# A nanobody against a GNAT family N-acetyltransferase

The target is a GNAT family N-acetyltransferase from Micrococcales. Its site spans a helix, a strand near the N-terminus and neighbouring loops. No experiment stands behind these structures or outcomes; all are computed predictions.

Target sequence: MGPTDLAVEQGTPDDVTQAVALLDGARRWLHERSIDQWRHAIPAEVVLGDAERGELFVVRDQSGLQAIITVTDHDAETWGTDTAPALYVHRLAVAQASRGRGLGHELLSWASARAADQRKTFVRLDCTDDNHGLRRFYESQGFQHVRDTTVTAPGSTRVLGSSLYQRAVASPDRGPGRHGDERSDARRT

Starting nanobody: QVQLQESGGGSVQAGGSLRLSCVASGSTSGIFLMDWYRQAPGKQRELVAGIFSSGYTIYGDFVKGRFTISRDNAKNTVYLQMDSLKPEDTAVYYCAATSRVGPGRYGTYWGHGTQVTVSS

Folding the sequences together gives this model.
Amino acid sequence: MGPTDLAVEQGTPDDVTQAVALLDGARRWLHERSIDQWRHAIPAEVVLGDAERGELFVVRDQSGLQAIITVTDHDAETWGTDTAPALYVHRLAVAQASRGRGLGHELLSWASARAADQRKTFVRLDCTDDNHGLRRFYESQGFQHVRDTTVTAPGSTRVLGSSLYQRAVASPDRGPGRHGDERSDARRT
Amino acid sequence: QVQLQESGGGSVQAGGSLRLSCVASGSTSGIFLMDWYRQAPGKQRELVAGIFSSGYTIYGDFVKGRFTISRDNAKNTVYLQMDSLKPEDTAVYYCAATSRVGPGRYGTYWGHGTQVTVSS
């Protein structure tokens, strides 16, 4: 099926059961392809929190939930002192039955439009640095690699890598009143 | 509702140029972003270029200065000028628009696509 018109709606607590099932299916699919990336199922409490804070968004059709995305205004744990105005994407997942319909593309386009509407400069996201399929997908959607970082897994000596990505949605202006994020825009990328 | 109509696709030899057009109609005042995407057989759909209502533009990395997105606001039309075309640019090119569809709600609308074929 080619691209179709779809609306992204704010999720509610009623969506949590289906959202968790969708996330688990996406996790299992990745596990079958790269076992080192999987340690944790997403607890229902996390998804409920996303919904209660108004951060969960969904795509629905007659068959139920087809895709989800969580968006937040900050992610200091991942991005540290890089506080450029951004919308942070988490828990982006598409139902397997909807693969090939471009819902991942549509959700990232939606996030860009929302970020611009909220006067942000970037949409940001991250993945494990060995998830080359997801990195290629983000790059195909116009996201630029910002940096890799490393963390030590809690309670172990295992080092885990994360690749951080962003896509500009506005020019950082250098005029008076800017909060120090005065960069040239990224229109040539 | 927003309706999108692409035009300008076709066949061209490597090194040639094409200009794609996408006309938006319907409830267009809520559009925040208009994009061009492309999809070749067996590949993921990938961003070619986008233009926000502010005028800010973005491009996919593979474009490397060969394509230019522009718009004519009076006509609700975006254009994609494609120069120095390569066989790898062969794909169906889709226009997309992201628009406000209600309080706190946004929708993405797609054209039907136009074929671009670049022969070596």

Numbering runs sequentially along each chain, without an antibody scheme. Each round mutates the incumbent, the best design so far.

## CDR3 and the target's N-terminal strand

Round 1. Does T108I make the binder stick better to the target?

Result: Yes, predicted binding improves greatly, and T108I is kept. The binder's Thr108, in CDR3, rests against target Glu106. Isoleucine keeps that contact, reaches Leu6 and Val8, and forms a backbone hydrogen bond with Leu6. A nonpolar side chain probably suits these greasy strand residues. The pose also shifts, with binder Arg45 gaining a salt bridge to target Glu106, so the benefit may not all be local.

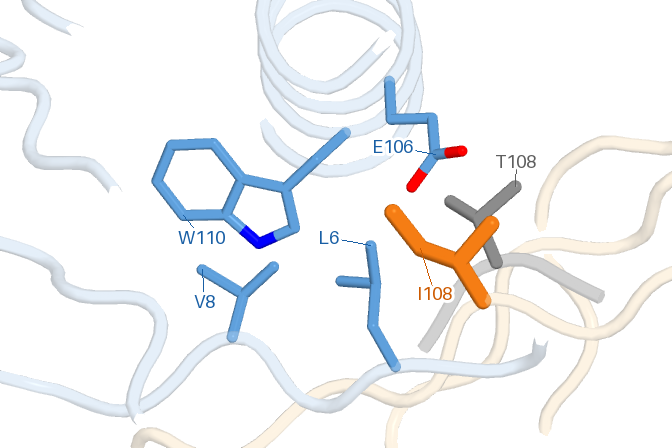
T108I beside target Leu6, Val8, Glu106 and Trp110, with the old side chain gray, the new one orange and target residues blue. Throughout, dashed lines are the polar contacts of just the one model drawn; the text counts only contacts that most of the models share.

Round 2. Is R105K + Y109R likely to gain or lose affinity?

Result: It is predicted to lose affinity, and the incumbent stays. Lysine gives up the salt bridge from binder Arg105 to target Glu9 and only grazes Val8. Arginine at 109 keeps tyrosine's contact with target Asp5 and adds a salt bridge. This round alone cannot say which mutation costs more.

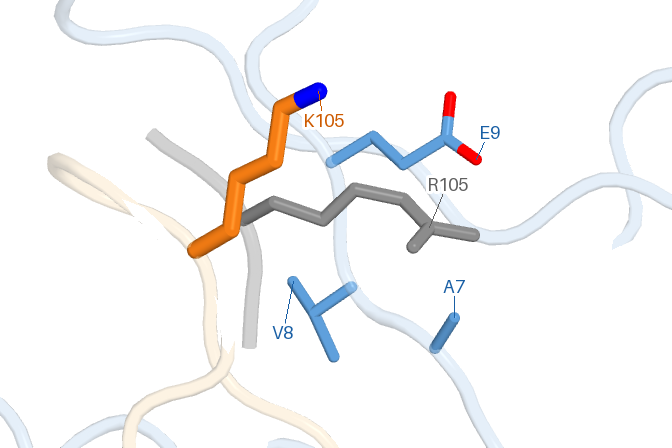
R105K beside target Ala7, Val8 and Glu9.

Round 3. Would the binder bind better or worse after Y106E?

Result: Much worse, in the prediction, so Tyr106 stays. This binder tyrosine pairs its backbone with target Val8, lies against Trp110 and hydrogen-bonds to Arg114. With glutamate, no reliable binding arrangement emerges. A small, charged side chain presumably cannot replace a ring bridging strand and helix.

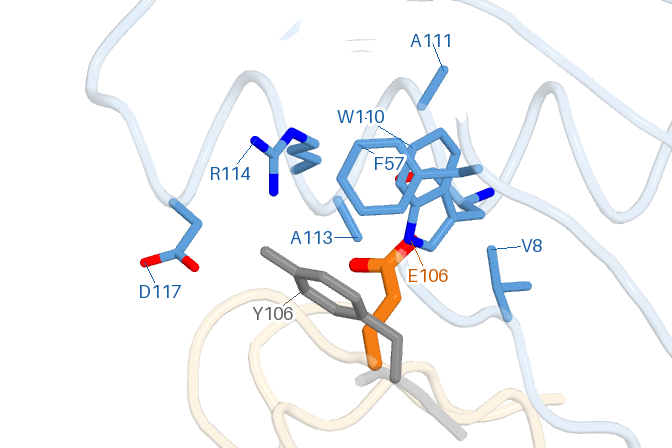
Y106E overlaid on the incumbent's pose, with target Val8, Phe57, Trp110, Arg114 and Asp117.

Round 4. How does G104N affect the bound state?

Result: The modelled bound state is greatly stabilised, and G104N is kept. The binder's Gly104 offers only a backbone hydrogen bond to target Gln10. Asparagine preserves it and adds side-chain contact with Gln10 and Phe57, while binder Tyr106 switches its hydrogen bond from target Arg114 to Asp117. Replacing flexible glycine may also steady the loop.

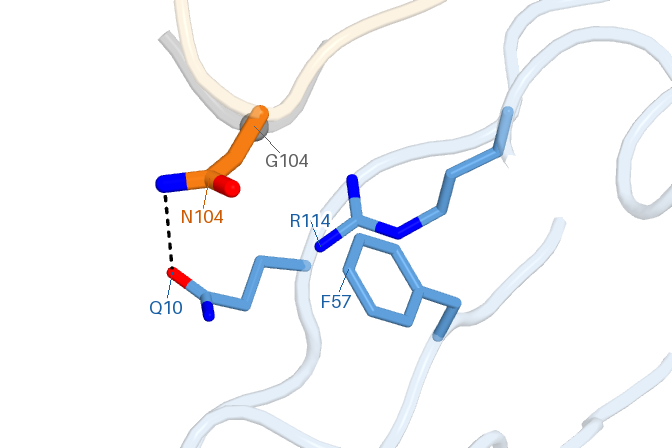
G104N beside target Gln10, Phe57 and Arg114.

## The CDRs around the helix

Round 5. Does T57Y + Y106L tighten the binder's hold?

Result: No, predicted binding is far worse, and neither mutation is kept. The complex no longer settles into a dependable pose. Binder Thr57, in CDR2, has no lasting target contact to lose, whereas leucine at 106 removes the ring against target Trp110 and Arg114 and the hydroxyl bonded to Asp117. Round 3 makes position 106 the likelier cause, though T57Y may contribute.

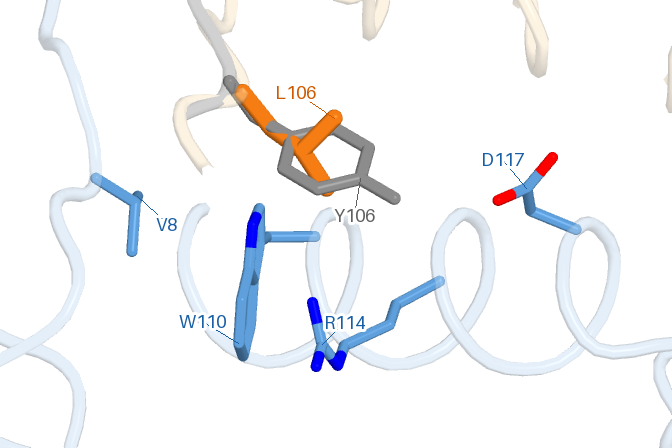
Y106L beside target Val8, Trp110, Arg114 and Asp117.

Round 6. Should we expect F32L + Y56W to gain or lose affinity?

Result: A gain is expected, and both mutations join the incumbent. In CDR1, Leu32 touches target Ala113 and Asp117 just as phenylalanine does. In CDR2, Trp56 covers tyrosine's stretch of target, Ala168 to Ser171, extends to Pro172, and hydrogen-bonds to the Ala168 backbone. Binder Asp61 also picks up target Ser140. The broader ring is a plausible explanation, but neither mutation is tested alone.

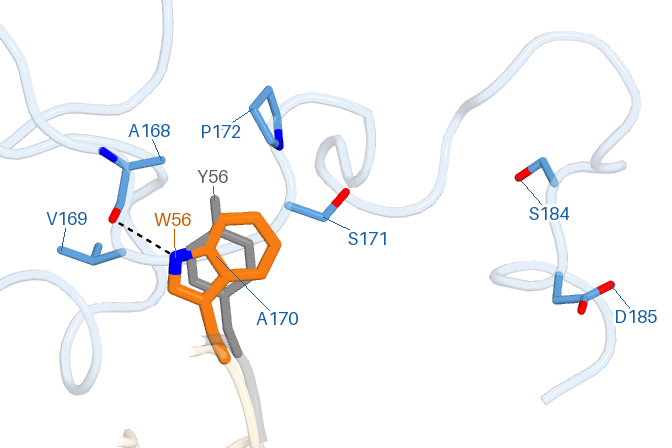
Y56W beside target Ala168, Val169, Ala170, Ser171 and Pro172.

Round 7. Is binding better or worse after L33P?

Result: Far worse, by prediction, so Leu33 stays. This CDR1 leucine sits against Ser109 and Ala113 on the target helix, and the proline variant cannot be placed with confidence. Proline has less reach and restricts the backbone, so it may both remove packing and distort the loop.

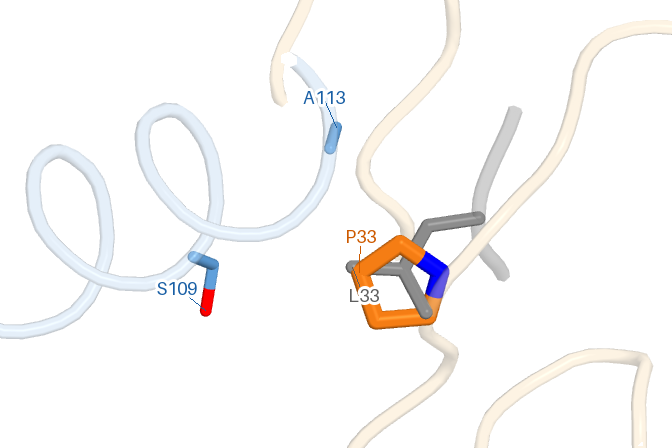
L33P beside target Ser109 and Ala113.

## Positions 104 and 105 in CDR3

Round 8. What does N104S do to the bound state?

Result: The computed bound state is about as stable, and the incumbent stays. Serine loses asparagine's contact with target Phe57 and a hydrogen bond it makes to Arg114. It retains the backbone bond to Gln10 and adds a side-chain bond there. The lost contacts seem dispensable or compensated.

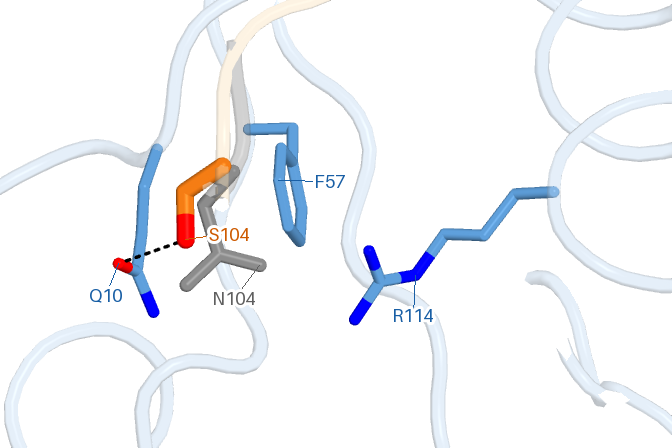
N104S beside target Gln10, Phe57 and Arg114.

Round 9. Does R105K on its own make the binder stick better?

Result: No, predicted binding stays roughly where it is, and Arg105 remains. Lysine merely brushes target Val8 and Glu9, so the lost salt bridge appears to matter little. That casts suspicion on Y109R in round 2, although the incumbent has since changed.

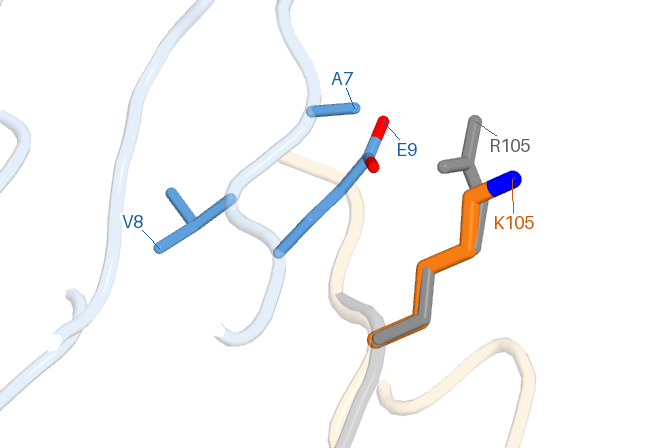
R105K beside target Ala7, Val8 and Glu9.

Round 10. Is N104L likely to gain or lose affinity?

Result: Likely neither; predicted affinity holds, and Asn104 remains. Leucine keeps the backbone bond and contact with target Gln10 but loses Phe57 and Arg114. Since asparagine, serine and leucine perform alike, their advantage over glycine may come from a steadier backbone or from simply touching Gln10.

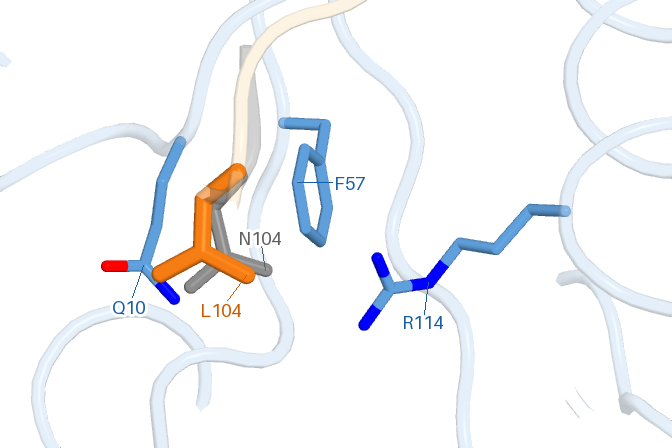
N104L beside target Gln10, Phe57 and Arg114.

## The helix face and its flanks

Round 11. Would binding be better or worse after F52V?

Result: Neither, it should be similar in the model, and Phe52 stays. This CDR2 ring lies against target Ser112, Ala116 and Val169. Valine only just reaches the latter two, so the ring's full bulk seems unnecessary.

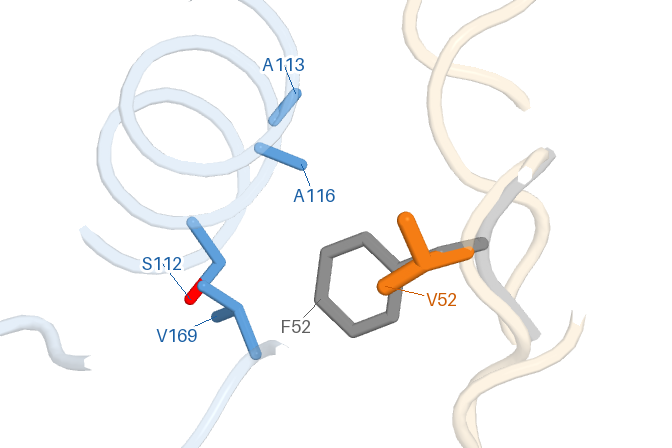
F52V beside target Ser112, Ala113, Ala116 and Val169.

Round 12. How would you characterise the effect of T98I + R100L on the bound state?

Result: Its predicted stability is essentially unaltered, and neither mutation is kept. In CDR3, Ile98 adds target Ser109 to threonine's contacts with Trp110 and Ala113, but binder Leu33 and Tyr37 lose their hold on that serine. Leu100 gives up arginine's salt bridge to target Asp117. The effects may each be small, or they may cancel.

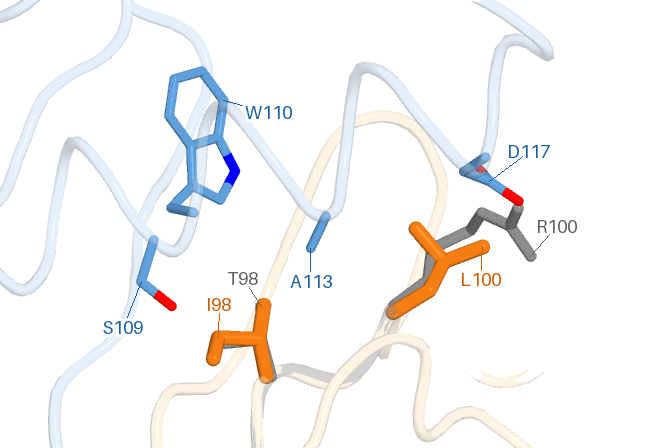
T98I + R100L beside target Ser109, Trp110, Ala113 and Asp117.

Round 13. Does F52H improve binding?

Result: No, it makes predicted binding much worse, and the incumbent stays. Histidine touches only target Ala116, losing Ser112 and Val169. Further away, binder Arg45 releases target Arg101, and binder Asp61 releases Ser140. Because the smaller valine is tolerated, polarity is the likelier problem beside this largely nonpolar patch.

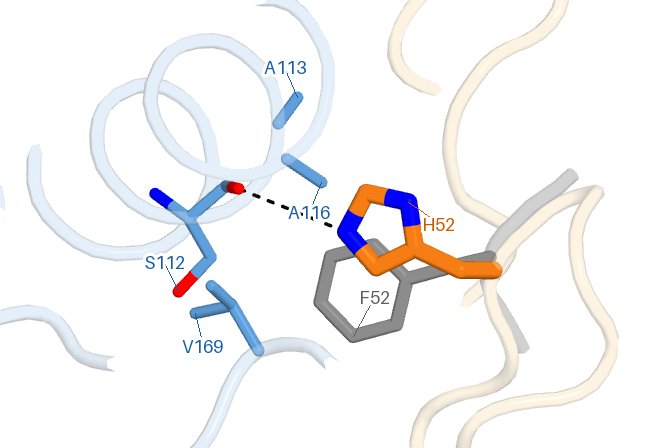
F52H beside target Ser112, Ala113, Ala116 and Val169.

Round 14. Will F52S + R100Y gain or lose affinity?

Result: A large loss is predicted, and neither mutation is kept. Of phenylalanine's partners, Ser52 retains only faint contact with target Ala116. Tyr100 loses the Asp117 salt bridge and finds no steady partner. Round 12 sheds that bridge without net harm, which points toward the polar residue at 52, though tyrosine may share the blame.

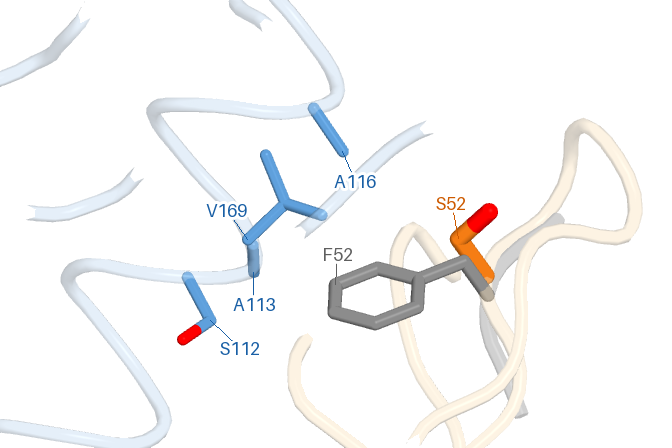
F52S beside target Ser112, Ala113, Ala116 and Val169.

Round 15. Would the binder do better or worse with L33A + I108T?

Result: It is predicted to bind far worse, and the incumbent stays. No convincing pose is found. Alanine shortens the side chain that meets target Ser109 and Ala113, while threonine reverses round 1 beside Leu6 and Glu106. Both probably remove useful nonpolar packing, but their shares cannot be separated.

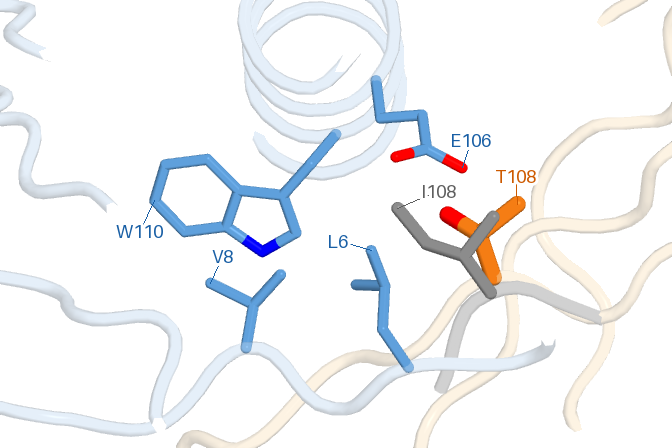
I108T overlaid on the incumbent's pose, with target Leu6, Val8, Glu106 and Trp110.

## The whole interface

The best design carries F32L + Y56W + G104N + T108I. It is predicted to bind far better than the start, with a confidently modelled interface.

Final nanobody: QVQLQESGGGSVQAGGSLRLSCVASGSTSGILLMDWYRQAPGKQRELVAGIFSSGWTIYGDFVKGRFTISRDNAKNTVYLQMDSLKPEDTAVYYCAATSRVGPNRYGIYWGHGTQVTVSS

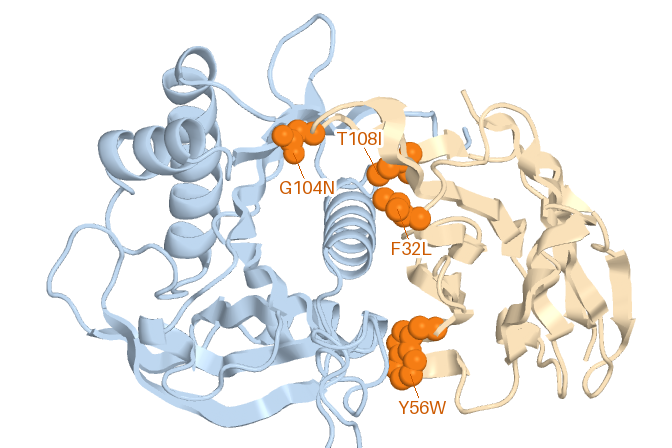
The final complex, with the target pale blue, the binder pale orange and side chains that differ from the start as orange spheres.

The predictions favor a CDR3 whose backbone pairs with the target strand at Leu6, Val8 and Gln10. Along it, they favor nonpolar isoleucine at binder position 108, tyrosine at 106 against target Trp110, and a side chain at 104, where asparagine, serine and leucine all serve. Against the helix, they favor leucine at binder position 33 and a nonpolar residue at 52, either phenylalanine or valine. Tryptophan at 56, along target Ala168 to Pro172, is favored together with leucine at 32.

Salt bridges from binder positions 100 and 105 appear negotiable, and adding one at 109 brings no evident benefit. The predictions argue against replacing Tyr106, putting proline at 33 or a polar residue at 52, and returning to glycine at 104 or threonine at 108.